Interviewer: What is the target?

Designer: It is a glutaredoxin from Oleidesulfovibrio, and the sequence may cover just one domain of the protein. The binder is a 74-residue minibinder.

Interviewer: The target sequence is: MSLQTVAPGDLDARIEQTAQGIVLFHKELCPHCKNMEKVLAKFGAKNPDVELLAVDSEADPAVMEAYGVERVPSLVIVRGGRAVYTRTGLMNPKELTTLYHSV

The starting design is: MSEELRELLDELISEMMDFLLEEFDDDDYNEEDDRALNEKMRLVLRAEEDENFTEEEYRRLRREFEEFVRMVRQ

The predicted pose of the binder on its target:
């Protein structure tokens, strides 16, 4: 599985090490988050050079505020070691691919 | 909206997503059907935000999805 869990305290450093990637903000008992994980799994299979990261928003709620995330699921797009775009809500694979390449 | 109805809507969305991932993940897929399924999914997502949404309306959305599945798989 290409989606890698990152502790909230490690997220800043991990993003700085990421040339291109996606961070999923999620939580337990979240059906839309589980659906987004399925979409990301399909995306990752077609895009092996994109780093896929996940952070549990409830393990440290301050991490959501740090990245301007108000609800889960949310995706943060990473380019050149920086968070460059945030999108909240469930997306299908076509929507995700379009978003990722438009950023 | 009751917790039970919300759970039914969540389940319907997950089934729609599973069908989409199974049937439209190929490079060779029908774009009109893909668009139609996504519109249905958006309607269910909006229903989750509607405090007045009813179980009768849920049953209609589920029937429509089941009919859509049958049509696509013909």
């Amino acid at each position: 599985m290409s989606l890698q869990t990152v502790a909230p305290g490690d997220l800043d450093a991990r993003i700085e090490q990421t040339a291109q990637g996606i961070v999923l903000f999620h939580k337990e008992l979240c059906p839309h988050c589980k659906n987004m994980e399925k979409v990301l799994a399909k995306f990752g299979a077609k895009n092996p050079d994109v780093e896929l990261l996940a952070v549990d928003s409830e393990a440290d709620p301050a991490v959501m505020e740090a990245y301007g995330v108000e609800r889960v699921p949310s995706l943060v797009i990473v380019r050149g070691g920086r968070a460059v775009y945030t999108r909240t809500g469930l997306m299908n694979p076509k929507e995700l691919t379009t978003l990722y390449h438009s950023v | 909206m009751s917790e039970e109805l919300r759970e039914l809507l969540d389940e319907l969305i997950s089934e729609m997503m599973d069908f989409l991932l199974e049937e439209f993940d190929d490079d060779d897929y029908n774009e009109e059907d893909d668009r139609a399924l996504n519109e249905k999914m958006r309607l269910v997502l909006r229903a989750e935000e509607d405090e007045n949404f009813t179980e009768e309306e849920y049953r209609r959305l589920r029937r429509e999805f089941e009919e859509f599945v049958r049509m696509v798989r013909q």

Where do they meet?

Designer: The binder's first two helices lie against a mostly helical surface. There the target offers Pro31, His32 and Asn35, the nonpolar Val39, Leu90 and Pro93, the polar Asn92, and the charged Lys38, Lys42, Lys46, Lys94 and Glu95. Every structure and outcome here is computed, and none comes from a binding measurement. Each round alters the binder and is compared with the best design so far.

Interviewer: What happens with asparagine 38 to serine and glutamate 39 to arginine?

Designer: The pair is predicted to be helpful and is carried forward. On the second helix, Ser38 keeps the hydrogen bond to the target's Asn92 with a shorter side chain, while position 39 makes no lasting contact before or after. The small serine may fit more easily, but the changes arrive together, so neither earns sole credit.

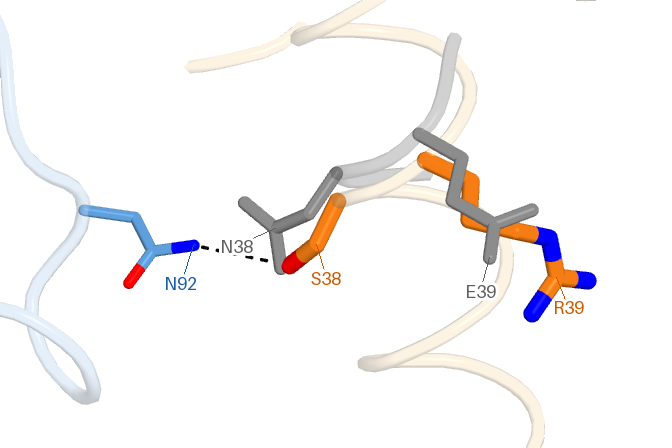
Asparagine 38 to serine and glutamate 39 to arginine near the target's Asn92, with old side chains gray, new ones orange and target residues blue. Here and below, any dashes link polar atoms that lie close in one sampled model; only those that persist from model to model count as bonds in the text.

Interviewer: And aspartate 10 to valine with phenylalanine 24 to glutamate?

Designer: These are predicted to be harmless, but bring no gain and are not kept. On the first helix, Val10 rests against the target's Pro31 as aspartate does. Phe24 only grazes the target's Lys42, whereas Glu24 lies against Lys42 and Pro93 and forms a salt bridge with Lys46. Exposed salt bridges compete with water, which may limit their value.

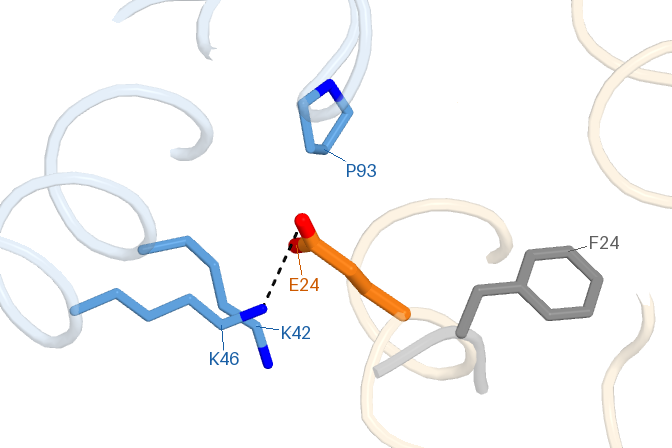
Phenylalanine 24 to glutamate, with the target's Lys42, Lys46 and Pro93.

Interviewer: What about isoleucine 13 to histidine and tyrosine 29 to aspartate?

Designer: The predicted effect is neutral, so neither stays. Position 13, on the first helix, trades contact with the target's His32 for a hydrogen bond to Asn35 and packing against Leu90. Loop position 29 loses its hold on the target's Lys94, but the binder's Asp34 pairs with that lysine, perhaps compensating.

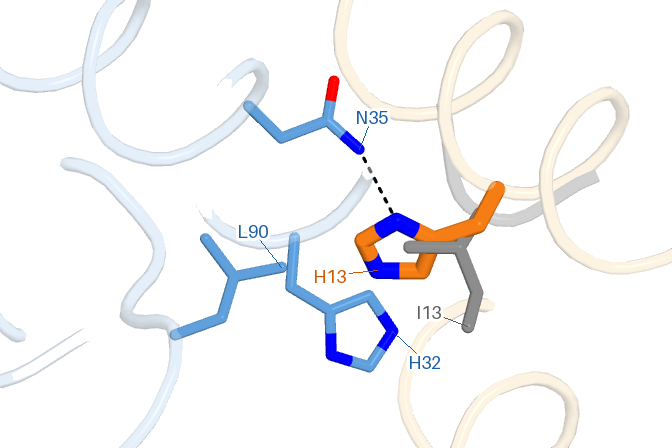
Isoleucine 13 to histidine, with the target's His32, Asn35 and Leu90.

Interviewer: Next come aspartate 18 to alanine and tyrosine 29 to arginine.

Designer: They are predicted to be harmless, without improving anything. Ala18 gives up the first helix's salt bridge to the target's Lys38, and Arg29 loses tyrosine's hydrogen bond and packing with Lys94. Neither interaction appears essential.

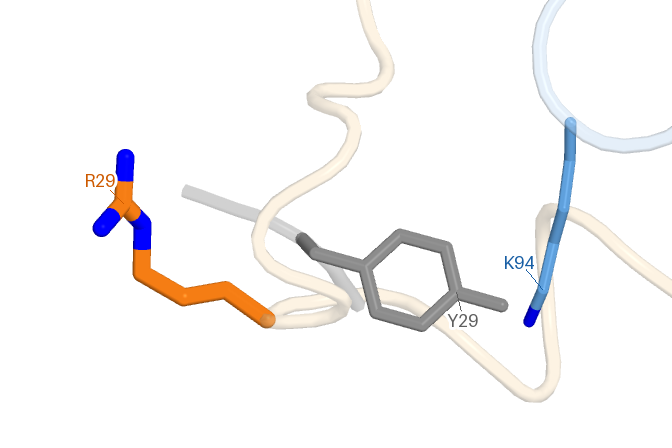
Tyrosine 29 to arginine, with the target's Lys94.

Interviewer: How do isoleucine 13 to tyrosine and leucine 21 to valine fare?

Designer: This round is predicted to be harmful. Tyr13 leaves the target's His32 for Asn35 and Leu90. Further along the helix, Leu21 reaches the target's Lys38, Lys42 and Pro93, but the shorter valine misses Lys38. The binder's Met17 also loses the target's Leu90 and Asn92, so the central packing may be disturbed.

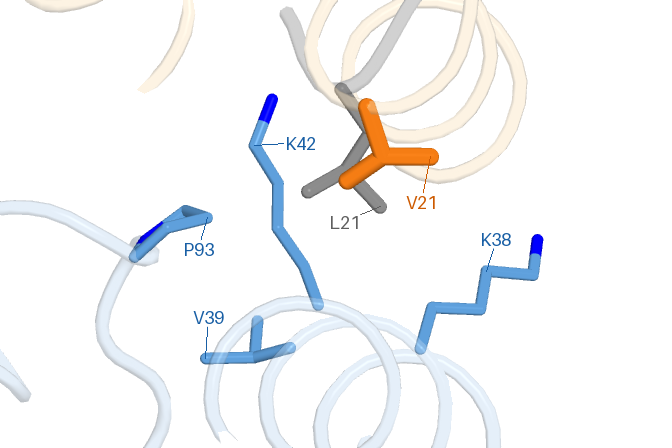
Leucine 21 to valine, with the target's Lys38, Val39, Lys42 and Pro93.

Interviewer: Take isoleucine 13 to valine, serine 38 to glutamate and leucine 45 to alanine.

Designer: Together they are predicted to be very harmful. Val13 still meets the target's His32, but Ala45, on the second helix, no longer does. Glu38 exchanges the hydrogen bond to the target's Asn92 for a salt bridge with Lys94. Thinner packing around the histidine and the lost hydrogen bond are both plausible causes.

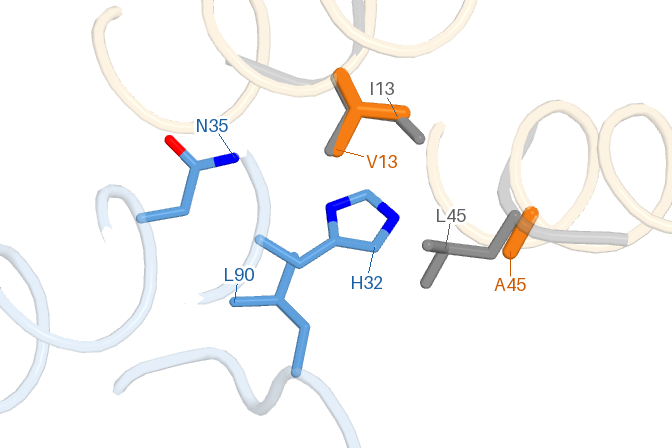
Isoleucine 13 to valine and leucine 45 to alanine, with the target's His32, Asn35 and Leu90.

Interviewer: What of methionine 17 to valine with serine 38 to leucine?

Designer: The prediction is strongly harmful. Met17 stretches from the first helix across the target's Asn35, Val39, Leu90 and Asn92, while valine reaches only Asn35. Leu38 touches the target's Asn92, but its side chain cannot hydrogen bond. The pair probably leaves a gap in the center and removes a polar anchor.

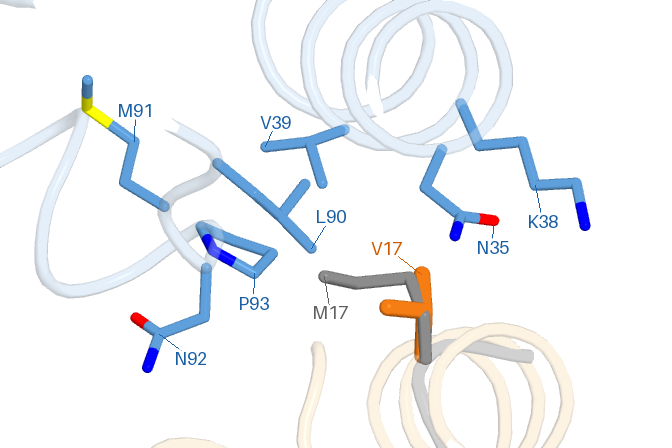
Methionine 17 to valine, with target residues including Asn35, Val39, Leu90 and Asn92.

Interviewer: And aspartate 18 to glutamate with leucine 21 to tyrosine?

Designer: These are predicted to be very harmful. Glu18 loses the salt bridge to the target's Lys38, though that loss is tolerated in the alanine round. Tyr21 keeps leucine's partners, but the binder's Met17 loses the target's Val39, and its Leu20 loses Pro93. I suspect the bulky ring displaces its neighbors.

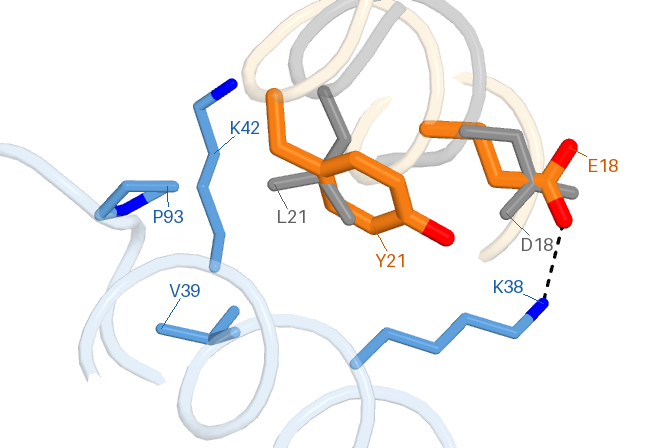
Leucine 21 to tyrosine and aspartate 18 to glutamate, with the target's Lys38, Val39, Lys42 and Pro93.

Interviewer: What follows from leucine 20 to isoleucine and glutamate 48 to aspartate?

Designer: A markedly harmful result is predicted. On the first helix, Ile20 keeps the target's Pro93 and adds Asn92. On the second, Asp48 is one carbon shorter than glutamate and loses the hydrogen bond to the target's His32. That is the visible loss, although isoleucine's branching near the backbone could also suit the helix less well.

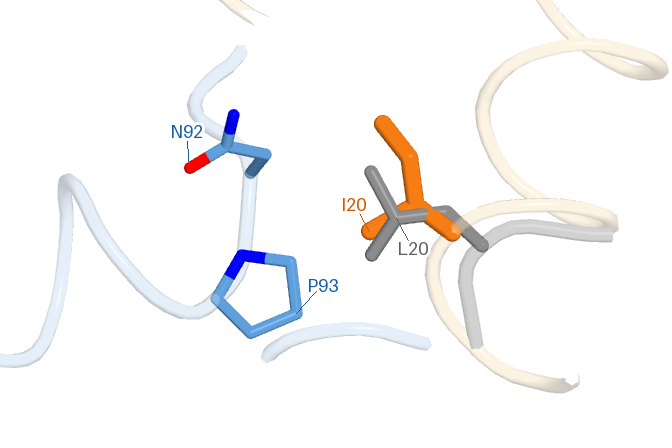
Leucine 20 to isoleucine, with the target's Asn92 and Pro93.

Interviewer: How about aspartate 25 to glutamate and aspartate 34 to glutamine?

Designer: They are predicted to be harmless, and the best design so far stands. At the end of the first helix, Glu25 loses the salt bridge to the target's Lys42 and only brushes it and Lys46. Gln34, on the second helix, skims the target's Asn92 and Lys94. Another lysine pairing seems dispensable.

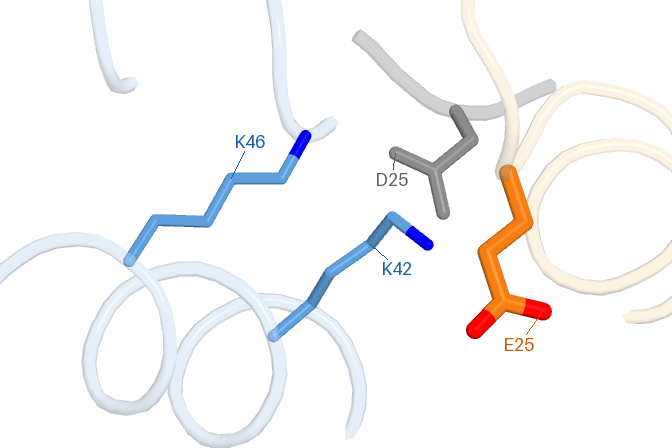
Aspartate 25 to glutamate, with the target's Lys42 and Lys46.

Interviewer: Then serine 38 to lysine with arginine 42 to glutamine?

Designer: That combination is predicted to be severely harmful. The binder's Lys38 pairs with the target's Glu95 instead of bonding to Asn92, and Gln42 loses arginine's faint contact with Glu95. All three larger replacements for Ser38 lose the Asn92 bond and fare badly, suggesting that it matters, though each comes with other changes.

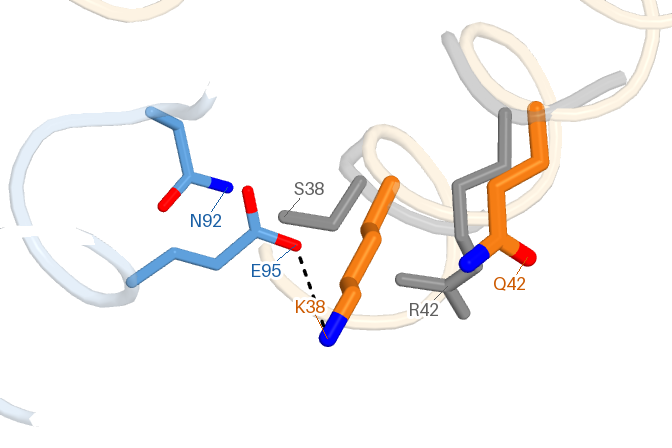
Serine 38 to lysine and arginine 42 to glutamine, with the target's Asn92 and Glu95.

Interviewer: What do isoleucine 13 to leucine and methionine 16 to valine do?

Designer: They are predicted to be helpful, and both join the best design so far. Leu13 keeps the target's His32 and adds Leu90, whereas the other side chains tried there reach only one of the two. Position 16 has no stable contact either way. The binder's Ser14 switches its hydrogen bond from the target's Asn35 to Lys38, and its Leu21 gains Val39. Better nonpolar packing is a likely explanation, though valine may contribute indirectly.

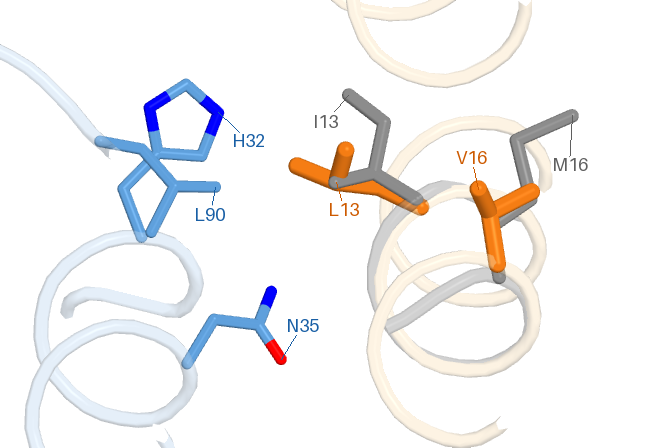
Isoleucine 13 to leucine and methionine 16 to valine, with the target's His32, Asn35 and Leu90.

Interviewer: And leucine 21 to phenylalanine with leucine 45 to glutamate?

Designer: The pair is predicted to be very harmful. Phe21 loses the target's Lys42, and the binder's Met17 slips off the target's Val39 and Asn92. Glu45 puts a charge against the target's greasy Leu90, which is usually costly. Smaller and larger replacements for Leu21 all coincide with lost Met17 contacts, hinting that leucine's shape suits this space.

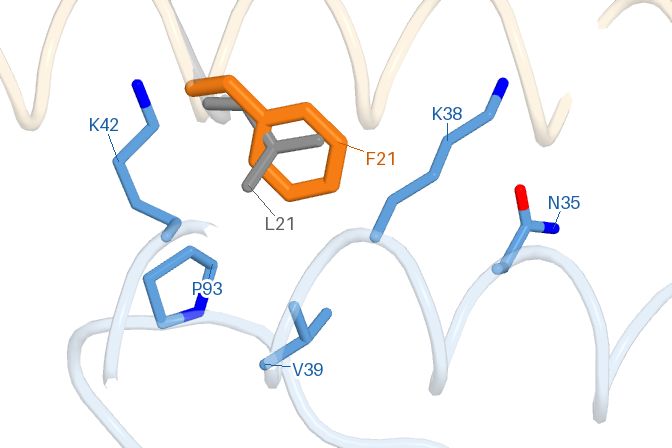
Leucine 21 to phenylalanine, with the target's Asn35, Lys38, Val39, Lys42 and Pro93.

Interviewer: What about phenylalanine 24 to aspartate and leucine 45 to methionine?

Designer: Predicted to be harmless, they offer no advantage and are set aside. Phe24 by now lies against the target's Lys42, Lys46, Pro93 and Lys94, while aspartate keeps Pro93 and forms a salt bridge with Lys46. Met45 settles against the target's His32 and Leu90, which leucine hardly reaches. A loss and a gain may cancel.

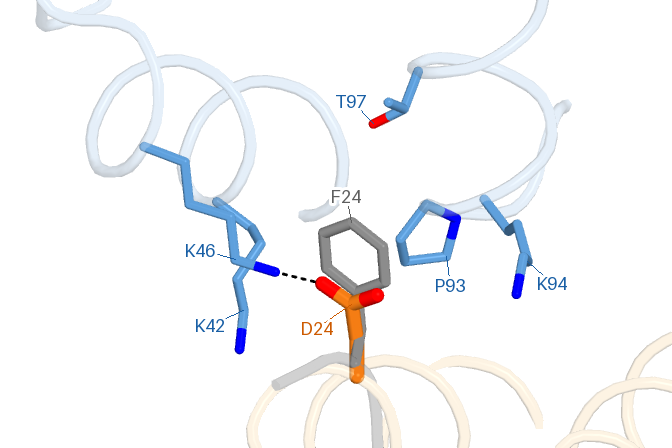
Phenylalanine 24 to aspartate, with the target's Lys42, Lys46, Pro93, Lys94 and Thr97.

Interviewer: Consider aspartate 10 to asparagine, aspartate 34 to tyrosine and arginine 46 to alanine.

Designer: The predicted result is neutral, and none is retained. Asn10 stays against the target's Pro31, and the binder's position 46 remains out of contact. Tyr34 packs against and hydrogen bonds with the target's Asn92 and Lys94, the latter through its backbone. However, the binder's Phe24 loses much of its packing, possibly offsetting this.

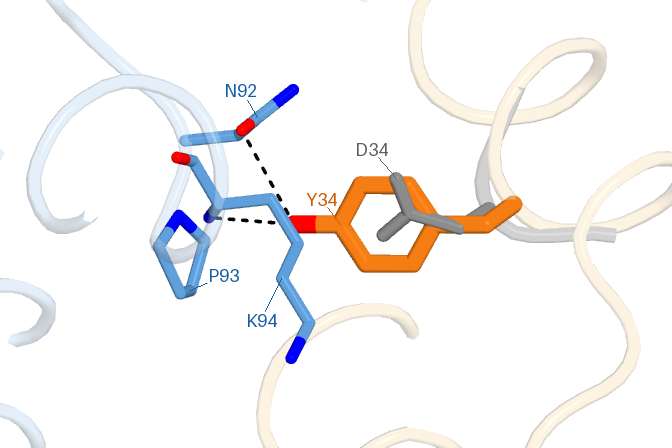
Aspartate 34 to tyrosine, with the target's Asn92, Pro93 and Lys94.

Interviewer: And aspartate 26 to asparagine, aspartate 34 to isoleucine and leucine 45 to methionine?

Designer: These are predicted to be helpful, and all are kept. Loop position 26 has no lasting contact before or after. Ile34 lies against the target's Lys94, whose long carbon chain suits a nonpolar partner, and Met45 again covers His32 and Leu90. The binder's Ser38 gains a hydrogen bond to the target's Glu95, and its Arg42 gains one to the Leu90 backbone. The second helix seems better seated, though no single change can claim the credit.

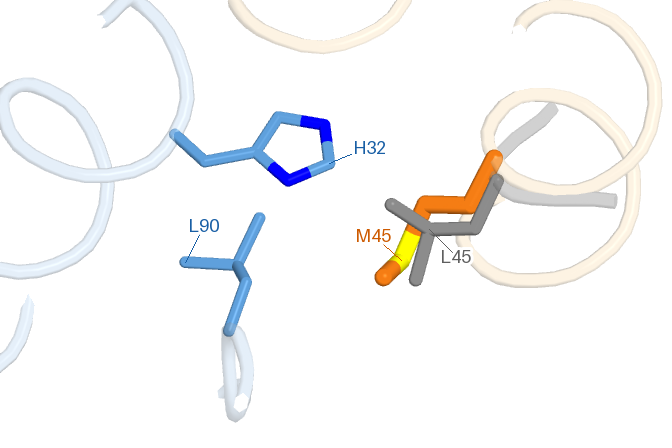
Leucine 45 to methionine, with the target's His32 and Leu90.

Interviewer: Which design is best overall?

Designer: The one from that round, predicted to be far better than the start, with a confidently modelled interface. It carries Leu13, Val16, Asn26, Ile34, Ser38, Arg39 and Met45, and reads: MSEELRELLDELLSEVMDFLLEEFDNDDYNEEDIRALSRKMRLVMRAEEDENFTEEEYRRLRREFEEFVRMVRQ

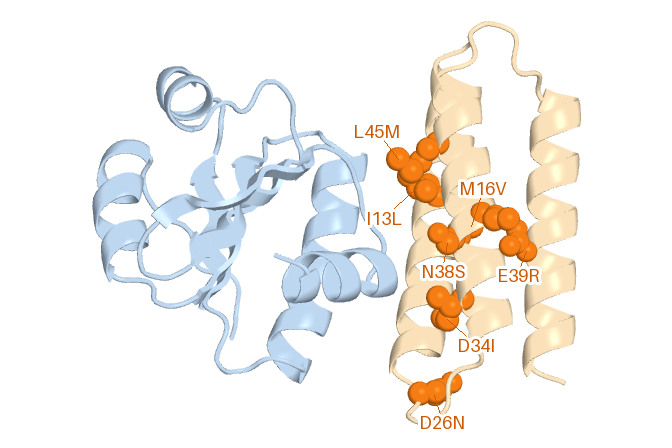
The final complex, with the target pale blue, the binder pale orange and side chains that differ from the start as orange spheres.

Interviewer: So what does this target want from a binder?

Designer: The predictions favor a closely fitted nonpolar center, with the caution that every round combines changes. The binder's long, flexible Met17 spans the target's Val39 and Leu90, and its Leu20 and Leu21 cover Pro93. Its Leu13 and Met45 share the target's His32 and Leu90. Around them, the predictions favor a small hydrogen-bonding residue at binder position 38 for the target's Asn92, and a glutamate at 48, long enough to reach His32.

Binder positions 10, 18, 24, 25, 29 and 34 appear more forgiving, and extra salt bridges to the target's lysines show no clear benefit. The predictions argue against shortening 17 or 48, valine or an aromatic ring at 21, a tiny or charged residue at 45, and bulky replacements for Ser38.